Client: The target is the DUF4156 domain-containing protein from Metallibacterium scheffleri.

Target sequence: MPTASELRVKVADTLMVSGCKFLGTVTGQGFFVQNAENAARGKAADMGANRIVWLTIQDGETPNASGNAYLCQE

Starting nanobody, numbered sequentially: QVQLVESGGGLVQAGGSLRLSCAASGSTVSGKNVGWYRQAPGKQRELVAAIYSDGGLYYADSVKGRFTISRDNAKNTVYLQMNSLKPGDTAVYYCNLILDDPYTSRHYWGQGTQVTVSS

Co-folded model of the target and the binder:
Amino acid sequence: MPTASELRVKVADTLMVSGCKFLGTVTGQGFFVQNAENAARGKAADMGANRIVWLTIQDGETPNASGNAYLCQE
Amino acid sequence: QVQLVESGGGLVQAGGSLRLSCAASGSTVSGKNVGWYRQAPGKQRELVAAIYSDGGLYYADSVKGRFTISRDNAKNTVYLQMNSLKPGDTAVYYCNLILDDPYTSRHYWGQGTQVTVSS
């Protein structure tokens, strides 16, 4: 189950984050692809992000996800 | 560096039990995602059980009710108790630890331990 802080980071595309503050790139790992996505969202949340734009999402034996974290005015 | 050493495999008759151990060094098992995978010859490696950083558990349907994953933080070891073993459980069993910090984000594997279940 994703945490409350992971849920605060919404998935976006590059147009949706135009004008937002780029905070950095995060990577997550997991046993399942959703675990990897949630791990990356958690790292983004720890940076103060409220949006993530995925760069890669890889399923398979060792799933992983990478994305750019942003802080957008709400 | 993180190292994982599996032990406890062997030959056992159907219906028997084994306990596998995964001893870690270079990282704690406390607060980590740790899993047991198995690979039978000619098949893909599959996750059979996991214990998550928050204590949550996963079991594959084929082992649910028969296998139990646990960890002993004081011994820095994760266990897989395997009961009611079947010939279909024959495989090499691998321990996997996810280390996920700002500088390292990857899966670590042991070399595996063979489990053979005879009918």
């Amino acid at each position: 189950m994703p945490t409350a802080s992971e849920l605060r980071v919404k998935v976006a595309d590059t147009l949706m984050v135009s004008g937002c503050k780029f905070l950095g790139t995060v990577t997550g790992q997991g046993f399942f692809v959703q675990n990897a996505e949630n791990a990356a969202r958690g790292k983004a949340a720890d940076m103060g992000a409220n949006r993530i734009v995925w760069l890669t999402i890889q399923d398979g034996e060792t799933p992983n996800a990478s994305g750019n974290a942003y802080l957008c005015q709400e | 560096q993180v190292q994982l050493v599996e032990s406890g495999g062997g030959l056992v008759q159907a219906g028997g039990s084994l306990r596998l151990s995964c001893a870690a060094s270079g990282s704690t098992v406390s607060g980590k995602n740790v899993g047991w995978y198995r690979q039978a010859p000619g098949k893909q490696r599959e996750l059979v059980a996991a214990i998550y950083s928050d204590g949550g558990l996963y079991y594959a349907d084929s082992v649910k009710g028969r296998f139990t994953i646990s960890r002993d933080n004081a011994k820095n070891t994760v266990y897989l108790q395997m009961n009611s073993l079947k010939p279909g459980d024959t495989a090499v069993y691998y321990c996997n630890l996810i280390l996920d910090d700002p500088y390292t984000s990857r899966h670590y594997w042991g070399q595996g331990t063979q489990v053979t279940v005879s009918s």

Consultant: The structures and binding effects here all come from computation, with nothing measured in a lab.

Client: What does N33S/H107Y do to the binder?

Consultant: It is predicted to be very harmful. In CDR1, N33 rests against the target's F31, while H107 in CDR3 touches the target's Q29, F31 and T62 and hydrogen-bonds to its G30 backbone. The variant has no reliable placement, and either replacement could be responsible.

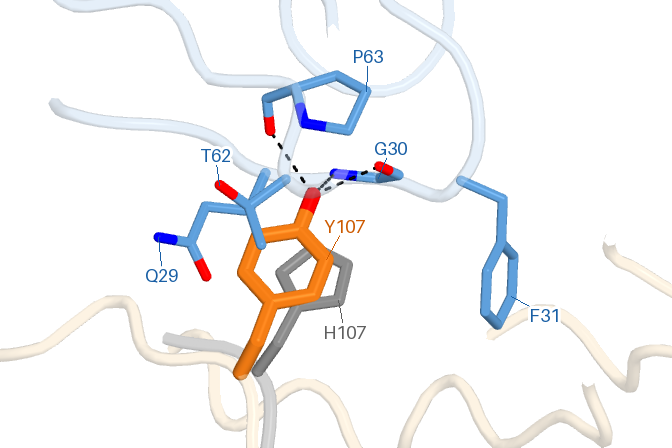
H107Y near target Q29, G30, F31, T62 and P63, with the old side chain gray, the new one orange and target residues blue. Dashes in these pictures mark polar contacts in a single prediction; a bond that most other predictions lack is treated as absent in the text.

Client: And Y58P/N96F/S105N?

Consultant: This round is predicted to be strongly deleterious. Y58 in CDR2 lay against target F32; in CDR3, N96 grazed target F31 and S105 made a backbone hydrogen bond to target Q29. Proline removes an aromatic ring and constrains the backbone, but the uncertain complex cannot single it out.

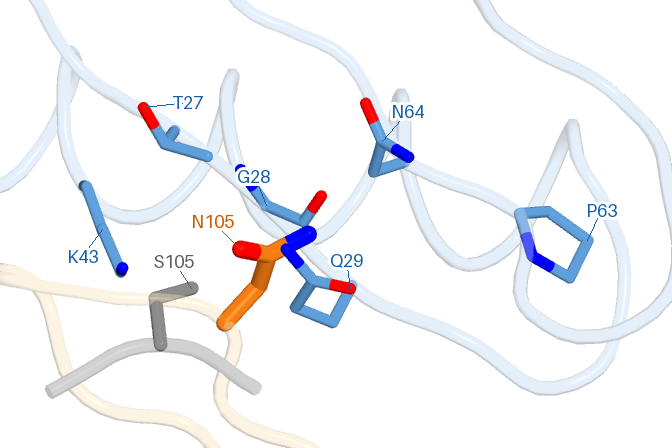
S105N overlaid on the earlier pose, near target T27, G28, Q29 and K43.

Client: What about V34T/Y58R/I98T?

Consultant: Together they are predicted to be very harmful, leaving no dependable binding position. V34 only brushed target F31, but Y58 met target F32 and I98 in CDR3 covered target Q29, G30 and F31. More polar side chains may suit that aromatic patch poorly.

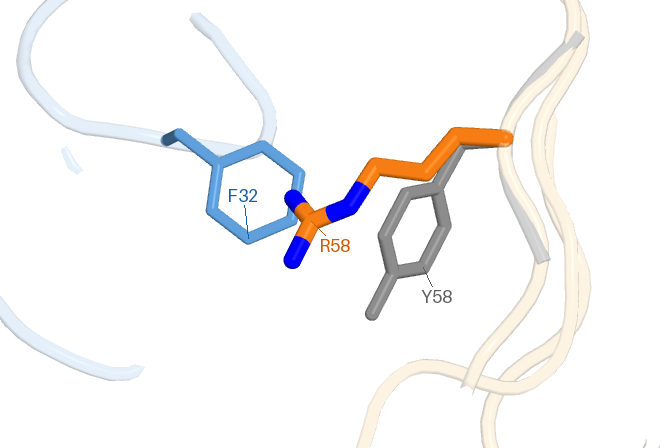
Y58R overlaid on the earlier pose, beside target F32.

Client: How does Y58F/S105Q fare?

Consultant: It too is predicted to be highly deleterious, with no trustworthy pose. Phenylalanine keeps the ring that faced target F32 but loses the hydroxyl, and glutamine adds length beside target Q29. Their effects cannot be separated.

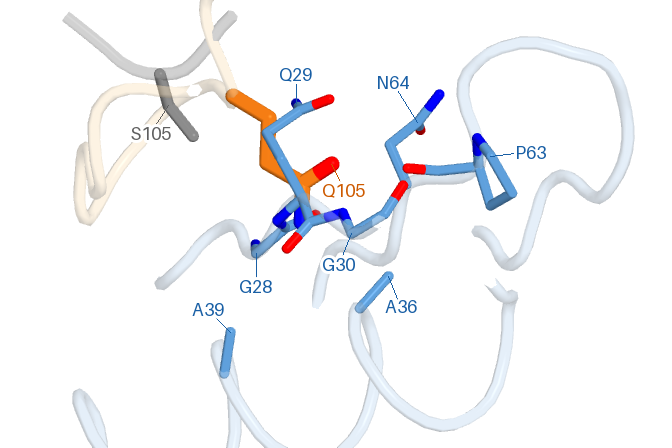
S105Q overlaid on the earlier pose, near target G28, Q29 and G30.

Client: What of T104L alone?

Consultant: That is predicted to be harmful. The complex becomes uncertain, although T104 in CDR3 had no steady hold on the target, so the contacts offer no explanation.

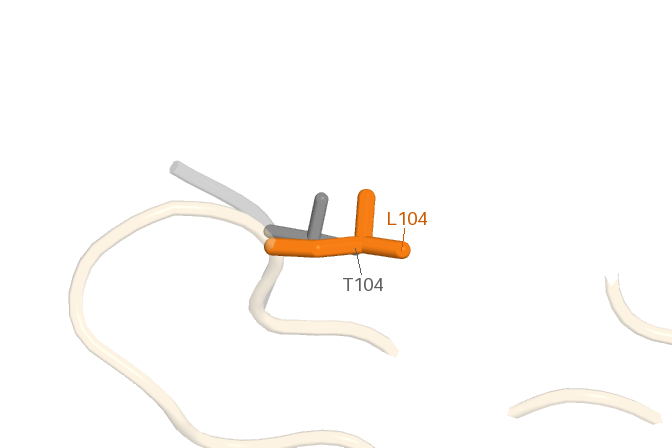
T104L, with no target residue close enough to draw.

Client: And D100G?

Consultant: This replacement is predicted to be severely deleterious. D100 in CDR3 formed a salt bridge with target K43, and the variant finds no convincing placement. Glycine removes the charge and may also loosen the loop. The starting design remains the baseline.

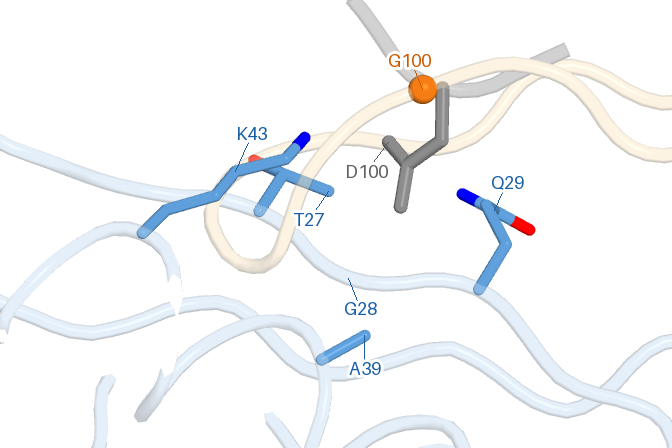
D100G overlaid on the earlier pose, near target A39 and K43.

Client: What happens with H107S?

Consultant: It is predicted to be helpful and becomes the baseline. Serine gives up histidine's broad contact and hydrogen-bonds to target Q29. Binder Y103 gains a backbone pairing with target T27 and touches target M47, while D100 settles against target K43. Framework residues Y37, R45 and W109 lose interactions with target E61. The smaller side chain may let CDR3 seat better along the target strand.

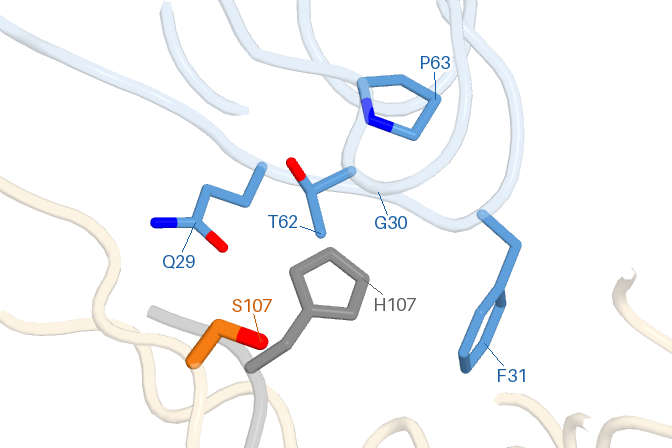
H107S near target Q29, G30, F31, T62 and P63.

Client: How about Y58W/D101E?

Consultant: The pair is predicted to be beneficial, so both carry forward. Tryptophan keeps the contact with target F32, perhaps profiting from its wider ring, while E101, like D101, only skims target K43. Binder R45 regains its salt bridge with target E61 and Y52 leans against target N35, though S105 loses a backbone hydrogen bond to target T27. Neither replacement can take sole credit.

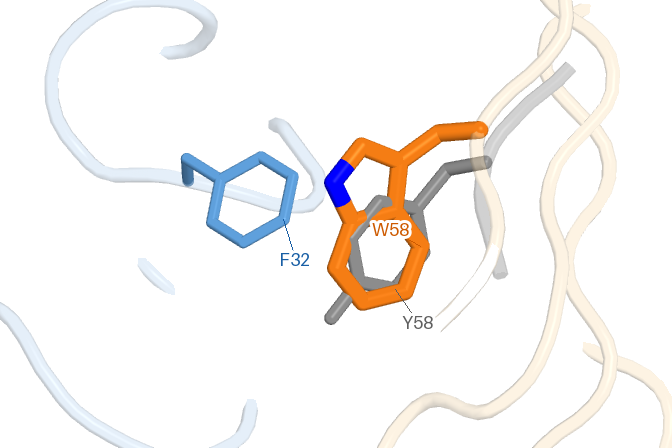
Y58W beside target F32.

Client: What does G55D do?

Consultant: It is predicted to be neutral and is not kept. Neither glycine nor aspartate at this CDR2 position steadily contacts the target.

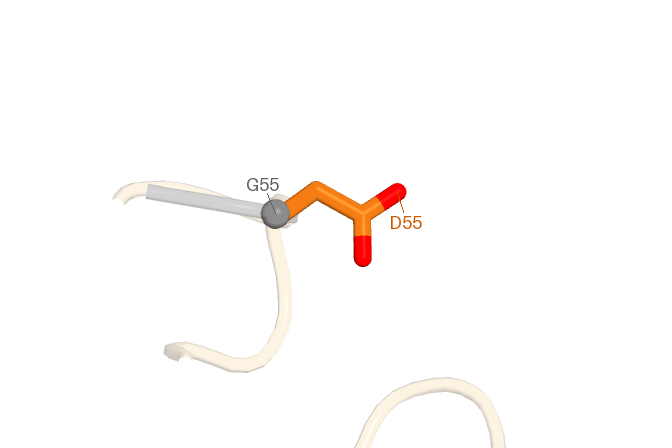
G55D, with no target residue close enough to draw.

Client: And P102D/S105T?

Consultant: These are predicted to be very harmful. Aspartate loses proline's faint contact with target K43. Threonine still lies along target G28 and Q29 and hydrogen-bonds to target T27 and K43, but serine's hydrogen bonds with Q29 and its backbone pairing with T27 are gone. The extra methyl or the loss of proline's rigidity could be disturbing the loop.

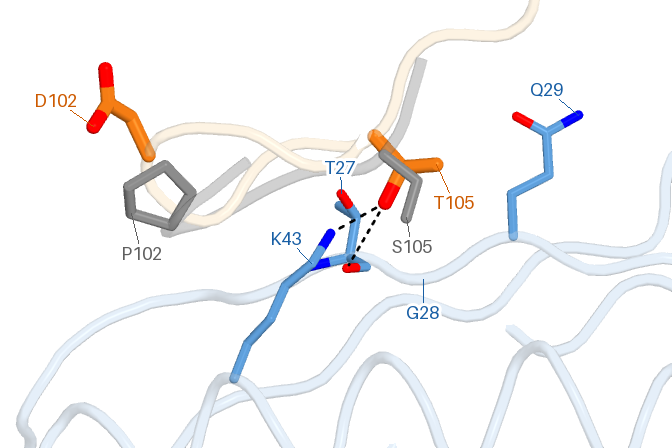
S105T and P102D near target T27, G28, Q29 and K43.

Client: What comes of Y103M/R106F?

Consultant: This round is predicted to be helpful and sets the new baseline. Methionine preserves the backbone pairing with target T27, while its side chain meets target G24 instead of M47. F106, like the arginine before it, hardly reaches target Q29. A flexible nonpolar chain may fit the strand well, but the replacements are not isolated.

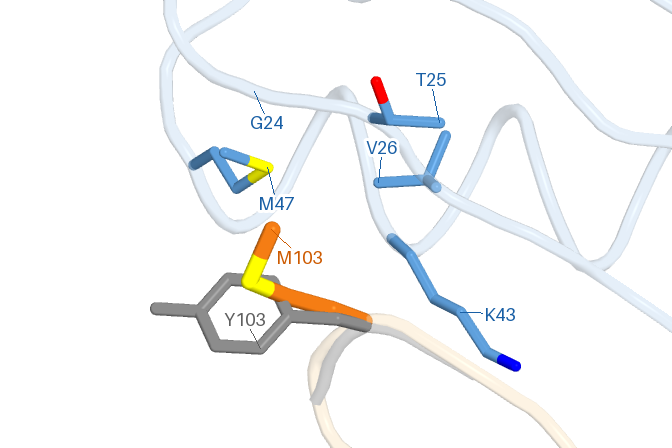
Y103M near target G24, T25, V26, K43 and M47.

Client: What about T104L on this baseline?

Consultant: Here it is predicted to be harmless, though it is not adopted. Leucine keeps the backbone hydrogen bond to target K43 and adds contact with target T27. Binder M103 reaches target M47, and S105 and S107 gain hydrogen bonds, but R45 and Y52 fit less closely against target E61 and N35. The contrast with its earlier round suggests that the surrounding residues matter.

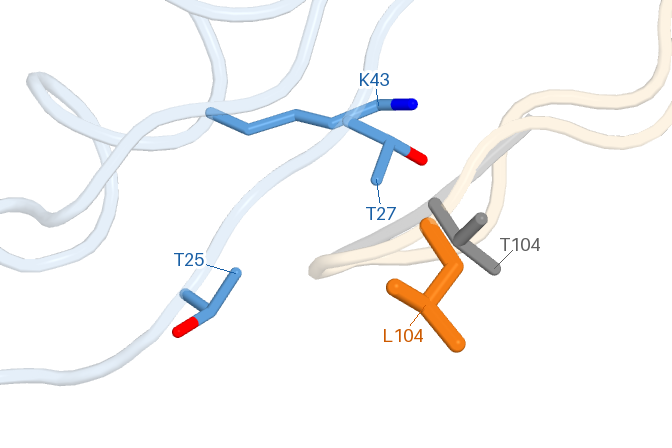
T104L near target T25, T27 and K43.

Client: And P102S/M103W/S105N?

Consultant: The combination is predicted to be strongly deleterious, with no credible pose. It removes the proline, adds bulk where M103 met target G24, and replaces a serine that hydrogen-bonded to target Q29 and K43. Every replacement of S105 so far has accompanied a large predicted loss, though always alongside others.

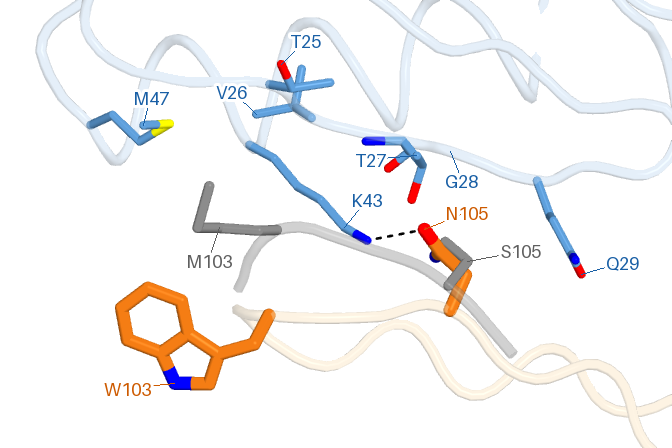
S105N and M103W near target T25 through Q29, K43 and M47.

Client: How does Y52M/E101Q turn out?

Consultant: It is predicted to be neutral, and the baseline stands. Methionine in CDR2 keeps tyrosine's contact with target F31 but loses target N35, hydrogen bond included. Q101 stays at the fringe of target K43, and binder Y37 gains a hydrogen bond to the target's E61 backbone. The bond to N35 appears dispensable here.

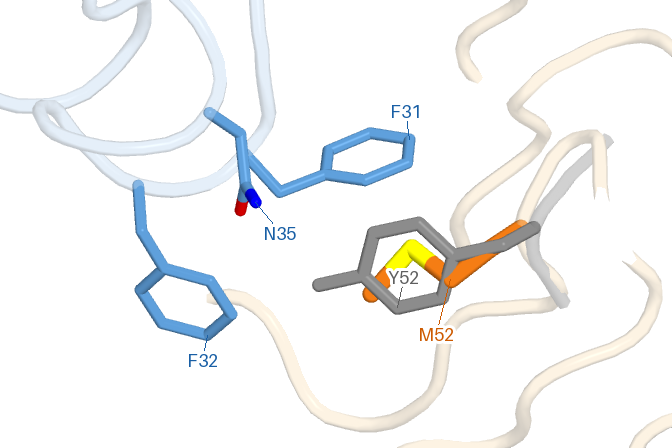
Y52M near target F31, F32 and N35.

Client: What about N33F/I98S?

Consultant: That is predicted to be very harmful, and the placement becomes unreliable. Both original residues touch target F31, with I98 also covering target Q29 and G30. Phenylalanine might crowd the site, while serine might leave a gap.

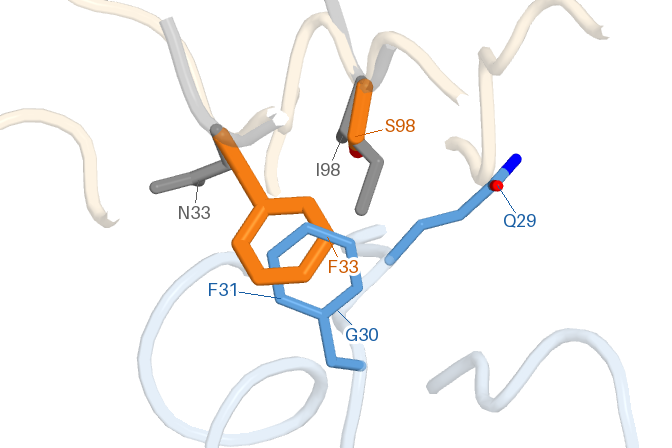
I98S and N33F overlaid on the earlier pose, near target Q29, G30 and F31.

Client: And I98N/P102V?

Consultant: They are predicted to be highly deleterious, again without a settled pose. Asparagine brings a polar amide to isoleucine's place beside target F31, and valine removes the proline near target K43. Repeated losses with polar residues at 98 suggest a need for hydrophobic bulk, though none was tried alone.

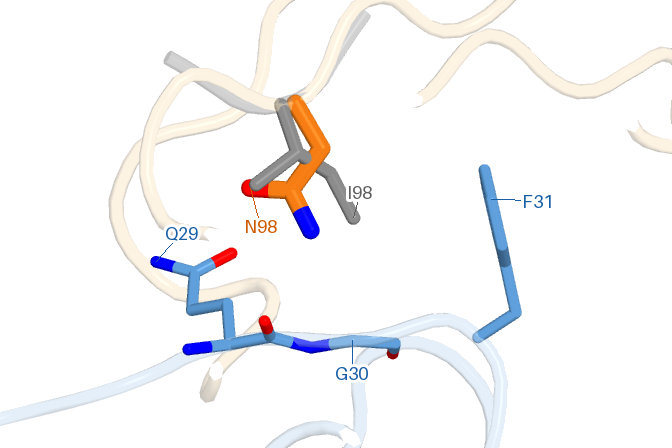
I98N overlaid on the earlier pose, near target Q29, G30 and F31.

Client: What does G56T/T104L/S107R give?

Consultant: It is predicted to be beneficial, and all three enter the baseline. Where S107 only grazed target Q29, arginine hydrogen-bonds to it, lies against Q29 and T62, and bonds to the target's G30 and P63 backbones. L104 trades a backbone hydrogen bond to target K43 for contact with target T27; position 56 still has no steady contact. Binder Y37 and R45 gain hydrogen bonds with target E61 and M103 touches target M47, while R45 loses some packing and S105 loses bonds to target Q29 and K43. Arginine's reach is a plausible but unisolated cause.

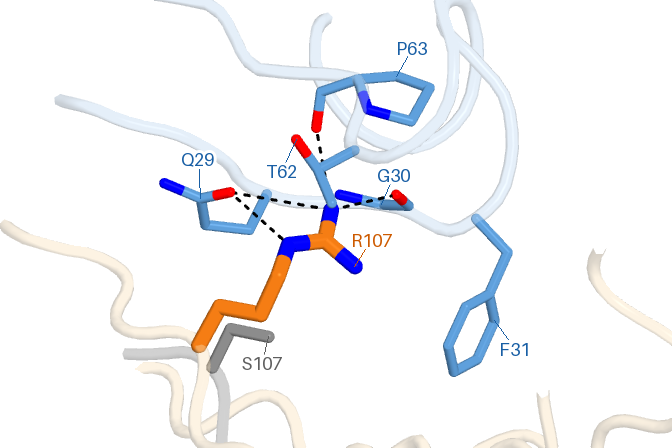
S107R near target Q29, G30, F31, T62 and P63.

Client: What about Y52R?

Consultant: On its own it is predicted to be very harmful, leaving no reliable complex. Tyrosine touched target F31 and N35 and hydrogen-bonded to N35. Since methionine was tolerated in an earlier pair, the trouble may be arginine's charge or length more than the lost bond.

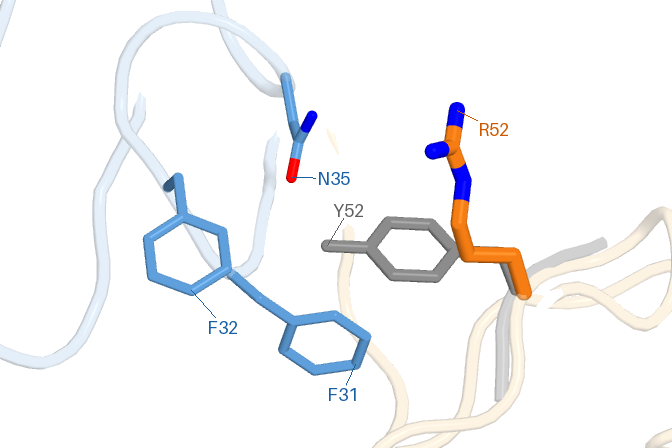
Y52R overlaid on the earlier pose, near target F31, F32 and N35.

Client: And A50Y/Y52H/L104M?

Consultant: This is predicted to be severely deleterious, with the pose again uncertain. Tyrosine may overfill the space where A50 meets target F31, histidine alters the neighboring contact with target F31 and N35, and methionine replaces the leucine against target T27. The blame cannot be assigned.

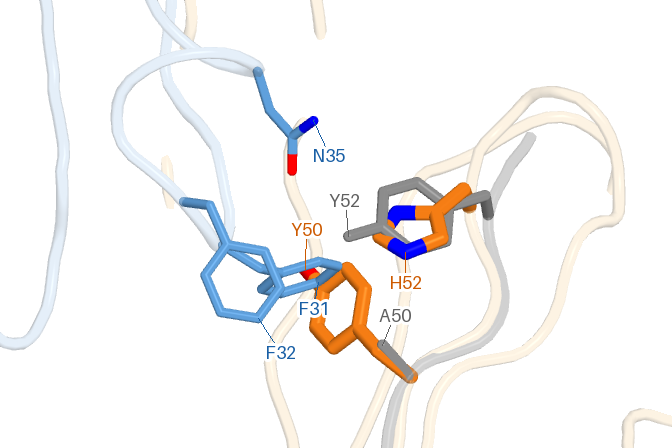
Y52H and A50Y overlaid on the earlier pose, near target F31, F32 and N35.

Client: Which design comes out best?

Consultant: The one carrying G56T/Y58W/D101E/Y103M/T104L/R106F/H107R. It is predicted to bind far better than the start, with a confidently modelled interface.

Final sequence: QVQLVESGGGLVQAGGSLRLSCAASGSTVSGKNVGWYRQAPGKQRELVAAIYSDGTLWYADSVKGRFTISRDNAKNTVYLQMNSLKPGDTAVYYCNLILDEPMLSFRYWGQGTQVTVSS

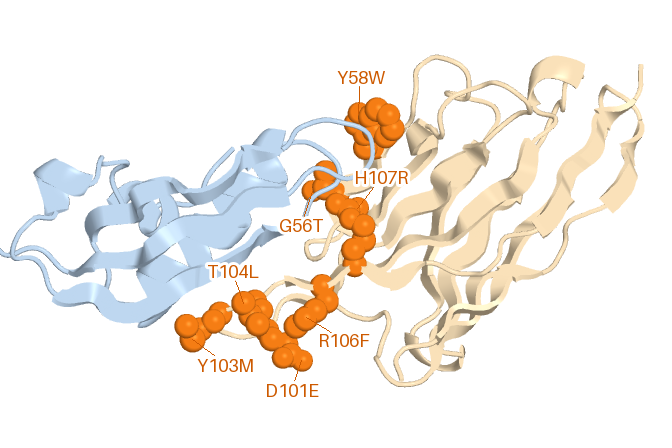
The final complex, with the target pale blue, the binder pale orange and side chains that differ from the start as orange spheres.

Client: So what does this target want from a binder?

Consultant: The predictions favor enclosing the target's F31 and F32 with binder N33, Y37, L47, a small A50, an uncharged residue such as Y52, an aromatic W58 and a hydrophobic I98. They favor an acidic D100 facing target K43, with R45 pairing with target E61 and W109 against target T62. Along the target's G24 to Q29 strand, they favor M103 pairing through its backbone, a small S105 and, depending on context, L104. At 107, serine beats histidine, and the best design uses arginine to reach the target's G30 and P63 backbones.

They argue most directly against glycine at 100 and arginine at 52. More tentatively, since these came in combinations, they disfavor polar residues at 98, bulk at 33 or 50, and replacing P102 or S105.